Shaping a nanobody against a Spirochaetales mRNA interferase

A tryptophan on a beta strand was the most distinctive residue of the site, on an mRNA interferase from Spirochaetales. The binder was a 112-residue nanobody. All structures and outcomes here were computed, not measured.

Target sequence: MMNGEIWWIDFQEPRGSAPAFVRPGIIVQNDELNNSEINTTIVIPITTNCRLADYKGNVFLDKSETKLLKDSVALCTQITTVDKQALLERNSRMSKNSLNEVYQEVFWSLGN

Starting nanobody: EVQLVESGGGLVQAGGSLRLSCVASGIAIIGHPLAWYRQPPGNERDWVATILGDWKSYADSVKGRFTVSRDNAKNTLYLQMNSLEPEDTATYYCWDPELEIWGQGTLVTVSS

Here is the predicted structure of the unmutated complex.
């Protein structure tokens, strides 16, 4: 996997035998770390709840950009570390322009 | 229009087997996550299994007894249920987490 790719990810819920919570996410970890022996990567979750696009820290994603079946929202305030084994299937790769918008909201979310 | 239609439910004795089908129309299921849920009488819907590509995951209560599979040529998701128990009695639903649509359900009744 590479920075800027959208993957289907197993976001396990906090409960022990909880159901698989399969949702898309954007890989935002640096590729030097992605290609290293580190077992984890950093992702931005994607949701189809498009009401969330109205909040600062979230980025609307057009389905033509994501190649997902619905318009969606990147939850840039919910930066998440996942095990690399939780990455199930690559969906697509974001354009540089869309990815830069995500980065700007992530950077803002981190206090900058 | 995308539709999911379940079939194959019925009455079966404990220890028996059933195979459920979920036929998708308006969308190809290849590369696309699909799940089975069930709703026992008077209870909430519980997750049963998810399939994405070759990846499969099961609820602990059905591991080793149920198998999820698909036939891409028939655009059909299957749930093979073996060693059925009365606690497996429920209406079984097909769920598309990307489109957020449910099928109408198929009733499975397991008698002792």
């Amino acid at each position: 996997m590479m920075n800027g790719e959208i993957w289907w990810i197993d976001f396990q819920e906090p409960r022990g035998s909880a159901p698989a919570f399969v949702r898309p996410g954007i890989i935002v970890q640096n590729d030097e770390l992605n290609n290293s022996e580190i077992n984890t990567t950093i992702v931005i979750p994607i949701t189809t709840n498009c009401r969330l696009a109205d909040y600062k820290g979230n980025v609307f994603l057009d389905k033509s950009e994501t190649k997902l079946l619905k318009d969606s929202v990147a939850l840039c305030t919910q930066i998440t570390t996942v095990d690399k084994q939780a990455l199930l299937e690559r969906n697509s790769r974001m354009s540089k322009n869309s990815l830069n918008e995500v980065y700007q909201e992530v950077f803002w979310s981190l206090g900058n | 229009e995308v539709q999911l239609v379940e079939s194959g439910g019925g009455l079966v004795q404990a220890g028996g087997s059933l195979r459920l089908s979920c036929v998708a129309s308006g969308i190809a299921i290849i590369g696309h996550p699909l799940a089975w849920y069930r709703q026992p009488p008077g209870n909430e819907r519980d997750w049963v299994a998810t399939i994405l590509g070759d990846w499969k995951s099961y609820a602990d209560s059905v591991k080793g007894r149920f198998t999820v599979s698909r036939d891409n040529a028939k655009n059909t998701l299957y749930l093979q249920m073996n060693s059925l128990e009365p606690e497996d009695t429920a209406t079984y639903y097909c769920w598309d987490p990307e489109l957020e649509i449910w099928g109408q359900g198929t009733l499975v009744t397991v008698s002792s």

Numbering runs sequentially along each chain, not by an antibody scheme, and residues belong to the nanobody unless labelled as the target's. A script chose the mutations, applying them to the current lead, meaning the best design so far.

The first design put G31R into CDR1 of the starting nanobody, which could not be placed reliably on the target. Predicted affinity was about unchanged. The placement stayed uncertain, leaving no contacts to interpret, and the mutation was not kept.

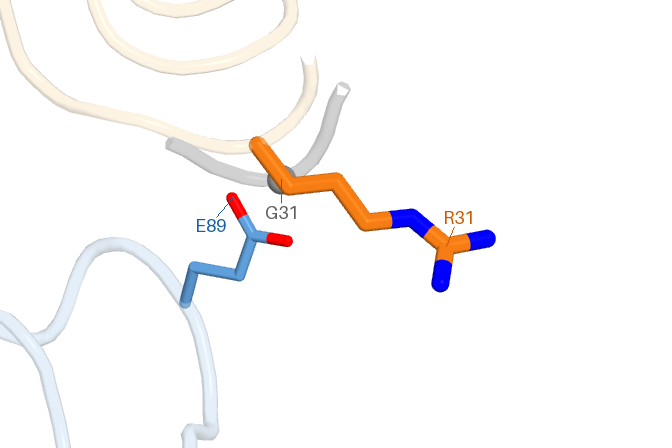
G31R is shown near target E89, with the old side chain gray, the new one orange and target residues blue. Only one of the repeated predictions is pictured each time, with dashes for its possible hydrogen bonds; only those that persist from model to model count as bonds in the text.

The next design, G31R/S57K, paired that arginine with a lysine in CDR2, again with no starting contacts to go on. My read of the prediction was a probable gain in affinity, and this became the current lead. The nanobody now settled into place, with R31 forming a salt bridge to target E89, and K57 bridging to target D10 while resting against target A20. Complementary charges plausibly oriented it. Since G31R alone had made no real difference, S57K seemed necessary, perhaps in cooperation with the arginine.

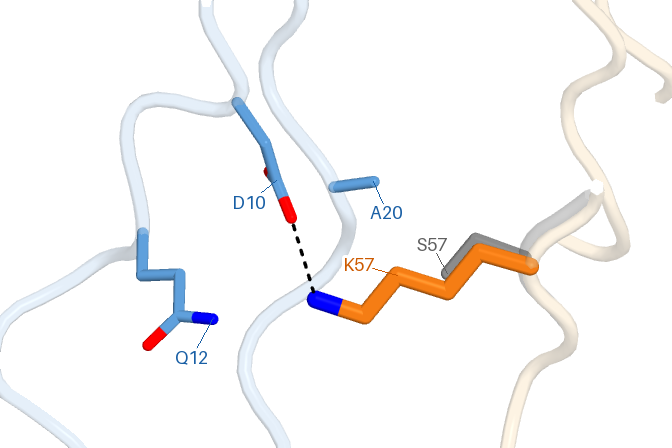
S57K is shown with target D10, Q12 and A20.

P97I replaced a CDR3 proline that only grazed target V22. Computed affinity was higher than the current lead's, so it was carried forward. The isoleucine also just grazed target V22, but Y37 now met target P19, while K57 lost target A20 and L99 lost target K70. Removing the proline may have let the loop resettle, though the local contacts did not explain the gain.

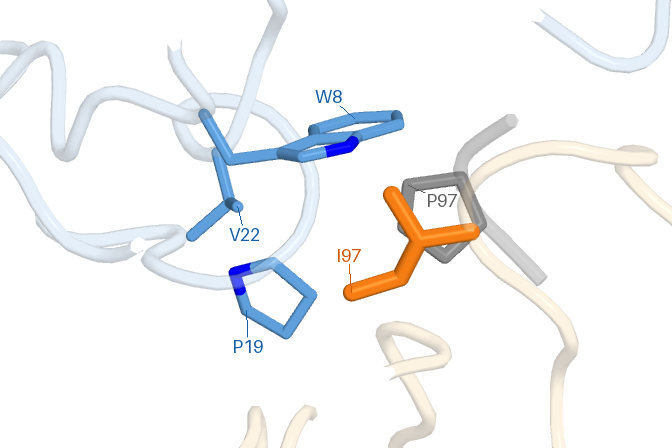
P97I is shown with target W8, P19 and V22.

P33L changed the CDR1 proline that lay against target W8. Modelled binding was far weaker, and the nanobody no longer had a dependable placement. Proline rings sit well on aromatic faces and stiffen loops, and leucine probably sacrificed that fit.

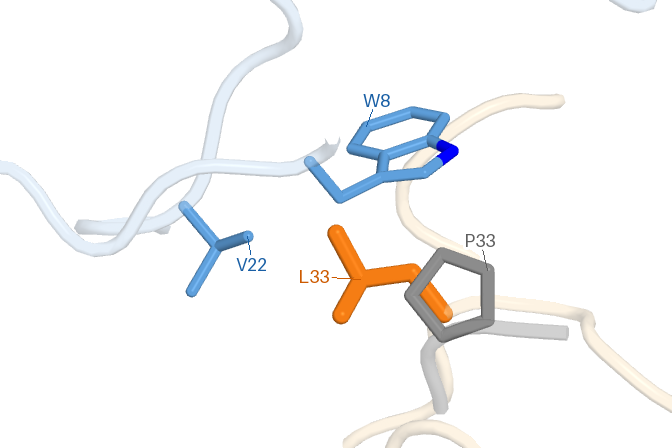
P33L is shown with target W8 and V22.

I97D put an aspartate where isoleucine had brushed target V22. Predicted affinity was sharply reduced, and no convincing complex formed. A likely cause was the cost of stripping water from a charged group beside a nonpolar patch.

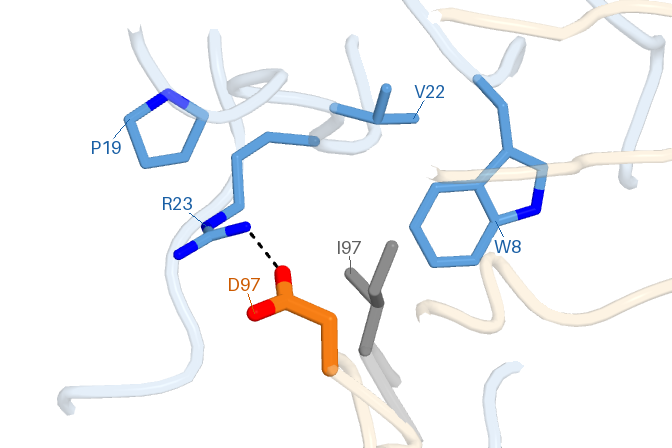
I97D is shown with target W8, P19, V22 and R23.

T50M lengthened a CDR2 residue that had no consistent contact with the target. I read the computed result as a probable loss in affinity. Methionine reached target P19 and V22, and L99 regained target K70, so the contacts alone did not explain it. The extra bulk may have crowded the interface.

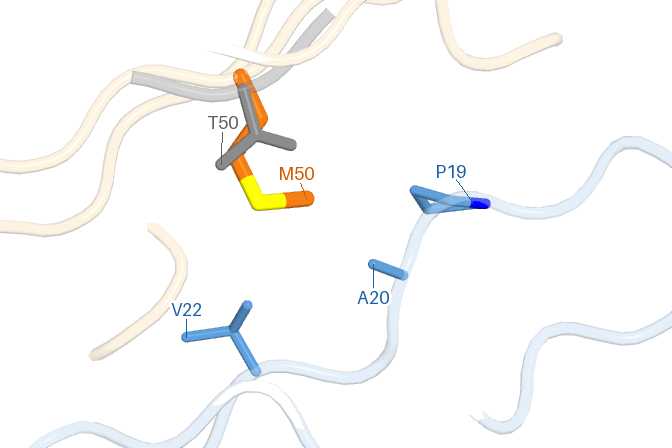
T50M is shown with target P19, A20 and V22.

L99F enlarged the CDR3 leucine resting on target L69. Expected affinity was lower than the current lead's. Phenylalanine touched target L69 and K70, but Y37 came away from target P19, suggesting that the ring had nudged the nanobody out of position.

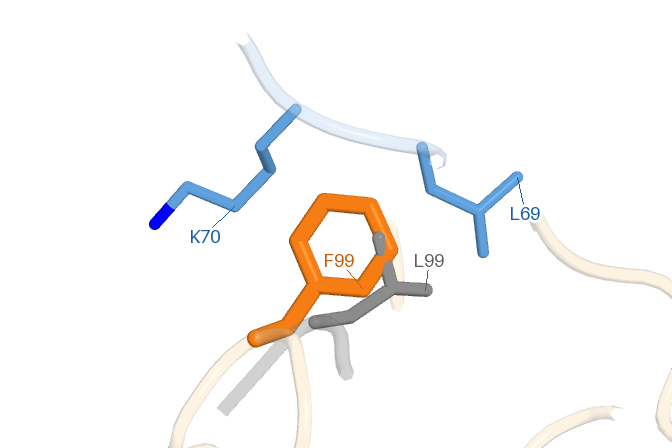
L99F is shown with target L69 and K70.

L52N altered a CDR2 leucine nestled against target W8, L88 and E89. Binding was predicted to be much weaker, with no reliable placement. Asparagine is close to leucine in size, so its polarity probably mattered most on this largely hydrophobic surface.

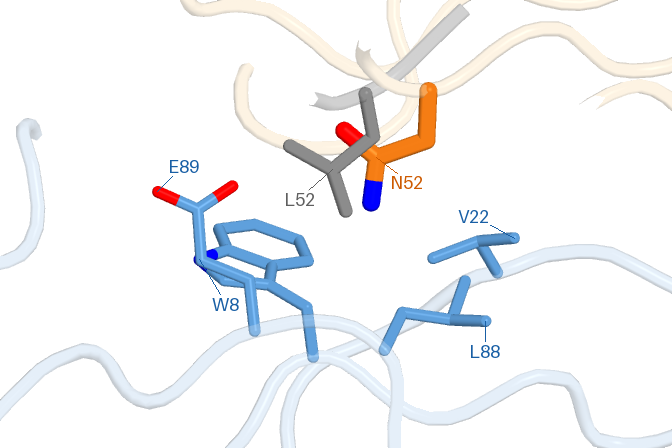
L52N is shown with target W8, V22, L88 and E89.

W55K/I97M replaced both the CDR2 tryptophan lying across target D10, V22 and L88 and the isoleucine skimming target V22. Computed affinity dropped steeply, and the binding mode became uncertain. I suspected the loss of the broad aromatic surface, but neither mutation was tested alone.

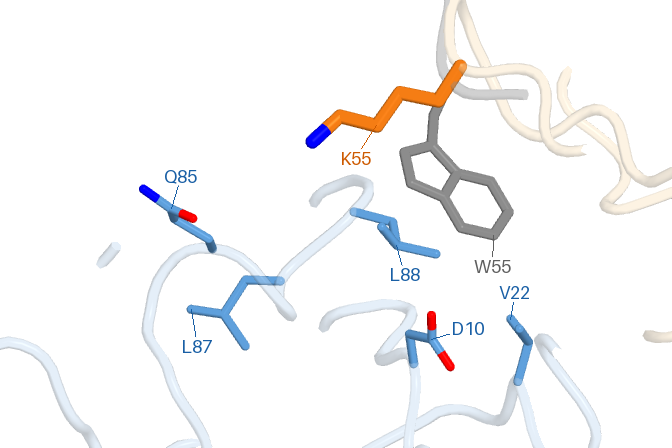
W55K is shown with target D10, V22, Q85, L87 and L88.

L52P returned to the leucine that touched target W8, L88 and E89. My read was a large loss in predicted affinity. The nanobody again could not be placed with confidence. Although nonpolar, proline restricts the backbone and lacks an amide hydrogen, which may have distorted CDR2.

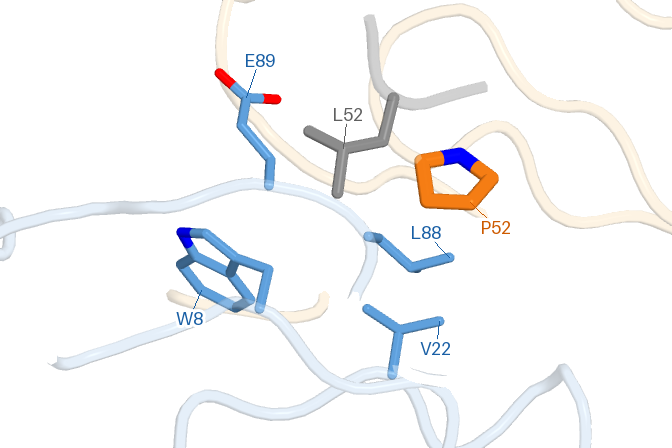
L52P is shown with target W8, V22, L88 and E89.

L52V shortened the same leucine, beside target W8, L88 and E89, by one carbon. Modelled affinity was far higher, and this design became the current lead. Valine kept target W8 and L88 and exchanged target E89 for target V22. W55 shifted from target V22 to target A20, while H32 lost target L69 and Y37 lost target P19. Taken with asparagine and proline, this suggested a preference for a compact hydrophobic residue on an ordinary backbone.

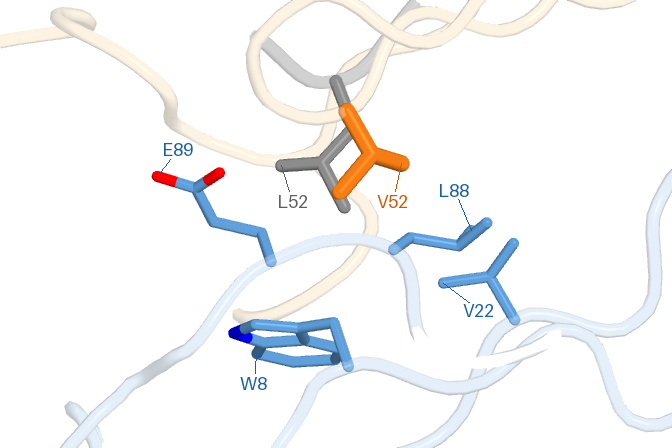
L52V is shown with target W8, V22, L88 and E89.

R31A trimmed the arginine that both leaned on target E89 and formed a salt bridge with it. Predicted binding was weaker. Alanine still touched target E89, and H32 regained target L69, but the charge pair was gone. The arginine evidently helped in this background, despite having done little by itself at the start.

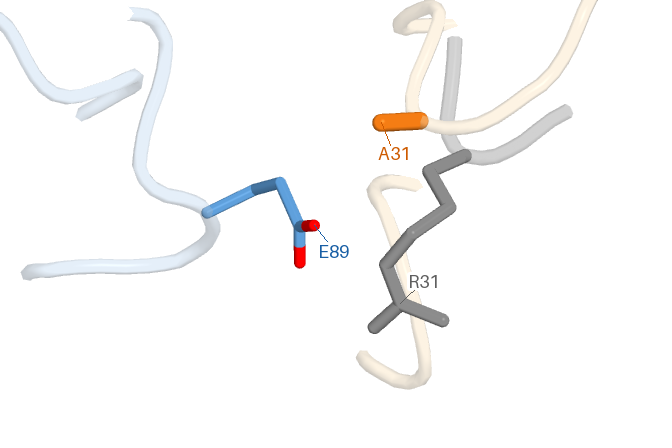
R31A is shown with target E89.

L99F was then tried in the V52 background, where the leucine still rested on target L69. Computed affinity was reduced again. The ring added target K70, this time with no contacts lost elsewhere. The earlier loss at Y37 therefore could not explain both results, and the reason leucine did better remained unclear.

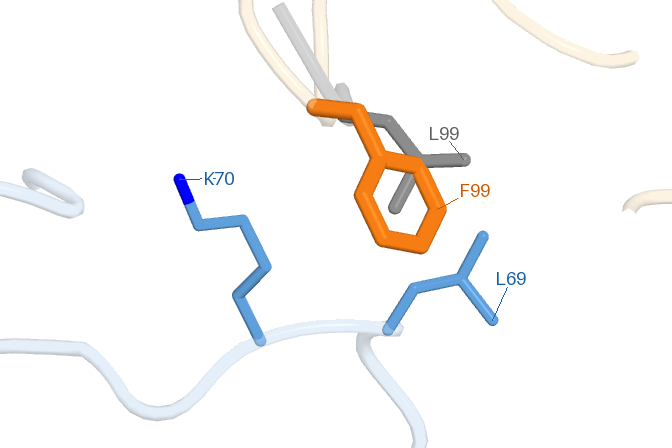
L99F is shown with target L69 and K70.

G53I added a branched side chain at a CDR2 glycine that scarcely reached target E89. I read the prediction as a large loss in affinity. Isoleucine pressed against target E89 and W55 regained target V22, but R31 lost its packing with target E89, V52 left target W8, and I27 left target L69. The side chain seemed to act as a wedge.

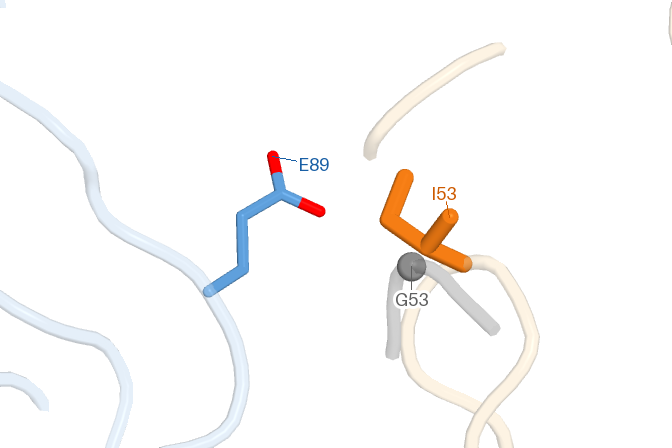
G53I is shown with target E89.

G53Y placed an aromatic ring at that same glycine beside target E89. Expected affinity was far below the current lead's. Tyrosine lay against target E89 and H32 recovered target L69, but I27, R31 and V52 lost the same contacts as with isoleucine. The shared pattern suggested either too little room or a backbone shape that needed glycine.

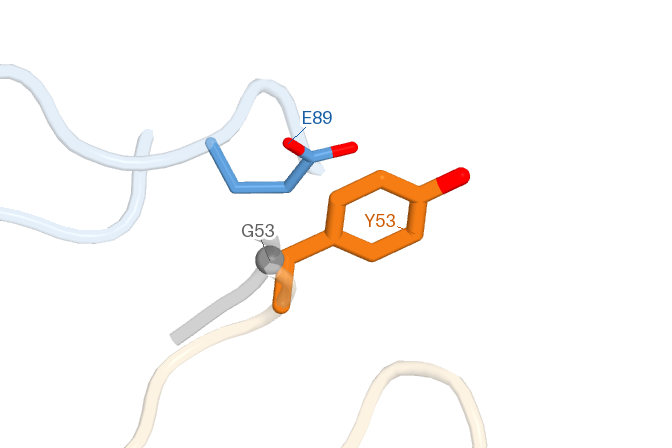
G53Y is shown with target E89.

T50R/E98G changed a threonine that now lightly touched target A20 and V22, and a CDR3 glutamate that lay against target W8 and L69 and hydrogen-bonded to the latter's backbone. Modelled binding was much weaker. R50 contacted target A20 and V22 and hydrogen-bonded to the target A20 backbone, whereas G98 only skimmed target W8, L69 and K70. H32 gained target L69, but packing was lost between I27 and target L69, R31 and target E89, and W55 and target A20. Crowding at position 50, removal of the glutamate, or both could have been responsible.

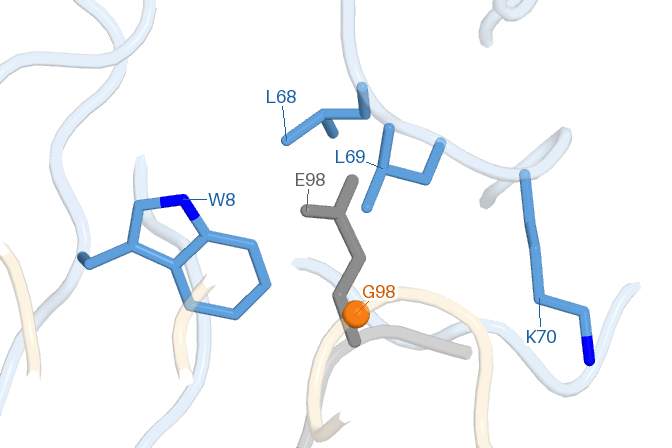
E98G is shown with target W8, L68, L69 and K70.

The best design overall was G31R/L52V/S57K/P97I, which had a confidently modelled interface and far better predicted binding than the start.

Its sequence: EVQLVESGGGLVQAGGSLRLSCVASGIAIIRHPLAWYRQPPGNERDWVATIVGDWKKYADSVKGRFTVSRDNAKNTLYLQMNSLEPEDTATYYCWDIELEIWGQGTLVTVSS

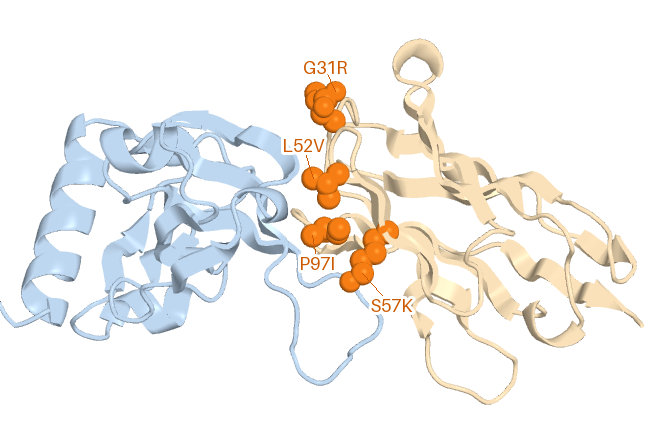
The final complex is shown with the target pale blue, the nanobody pale orange and the side chains that differ from the start as orange spheres.

The predictions favored a closely fitted nonpolar core, with P33 against target W8 and a compact valine at 52 against target W8, V22 and L88. Broad aromatic side chains flanked it: W55 covered target D10, A20 and L88, and framework W47 covered target A18 and P19. I27, E98 and L99 gathered around target L69, with E98 also hydrogen-bonding to its backbone. Isoleucine was the best residue tried at 97.

They also favored complementary charges around that core, with R31 paired to target E89 and E100 to target K70, although E100, like I27 and W47, was never varied. K57 appeared to help establish the binding mode, but its bridge to target D10 was not among the final design's main contacts.

The changes to avoid, by these predictions, were a polar residue or proline at 52, an acid at 97, leucine at 33, loss of the positive charge at 31, and added bulk at 50, 53 or 99. Larger side chains at those positions made new contacts yet lowered predicted affinity, so fit appeared to matter more than reach.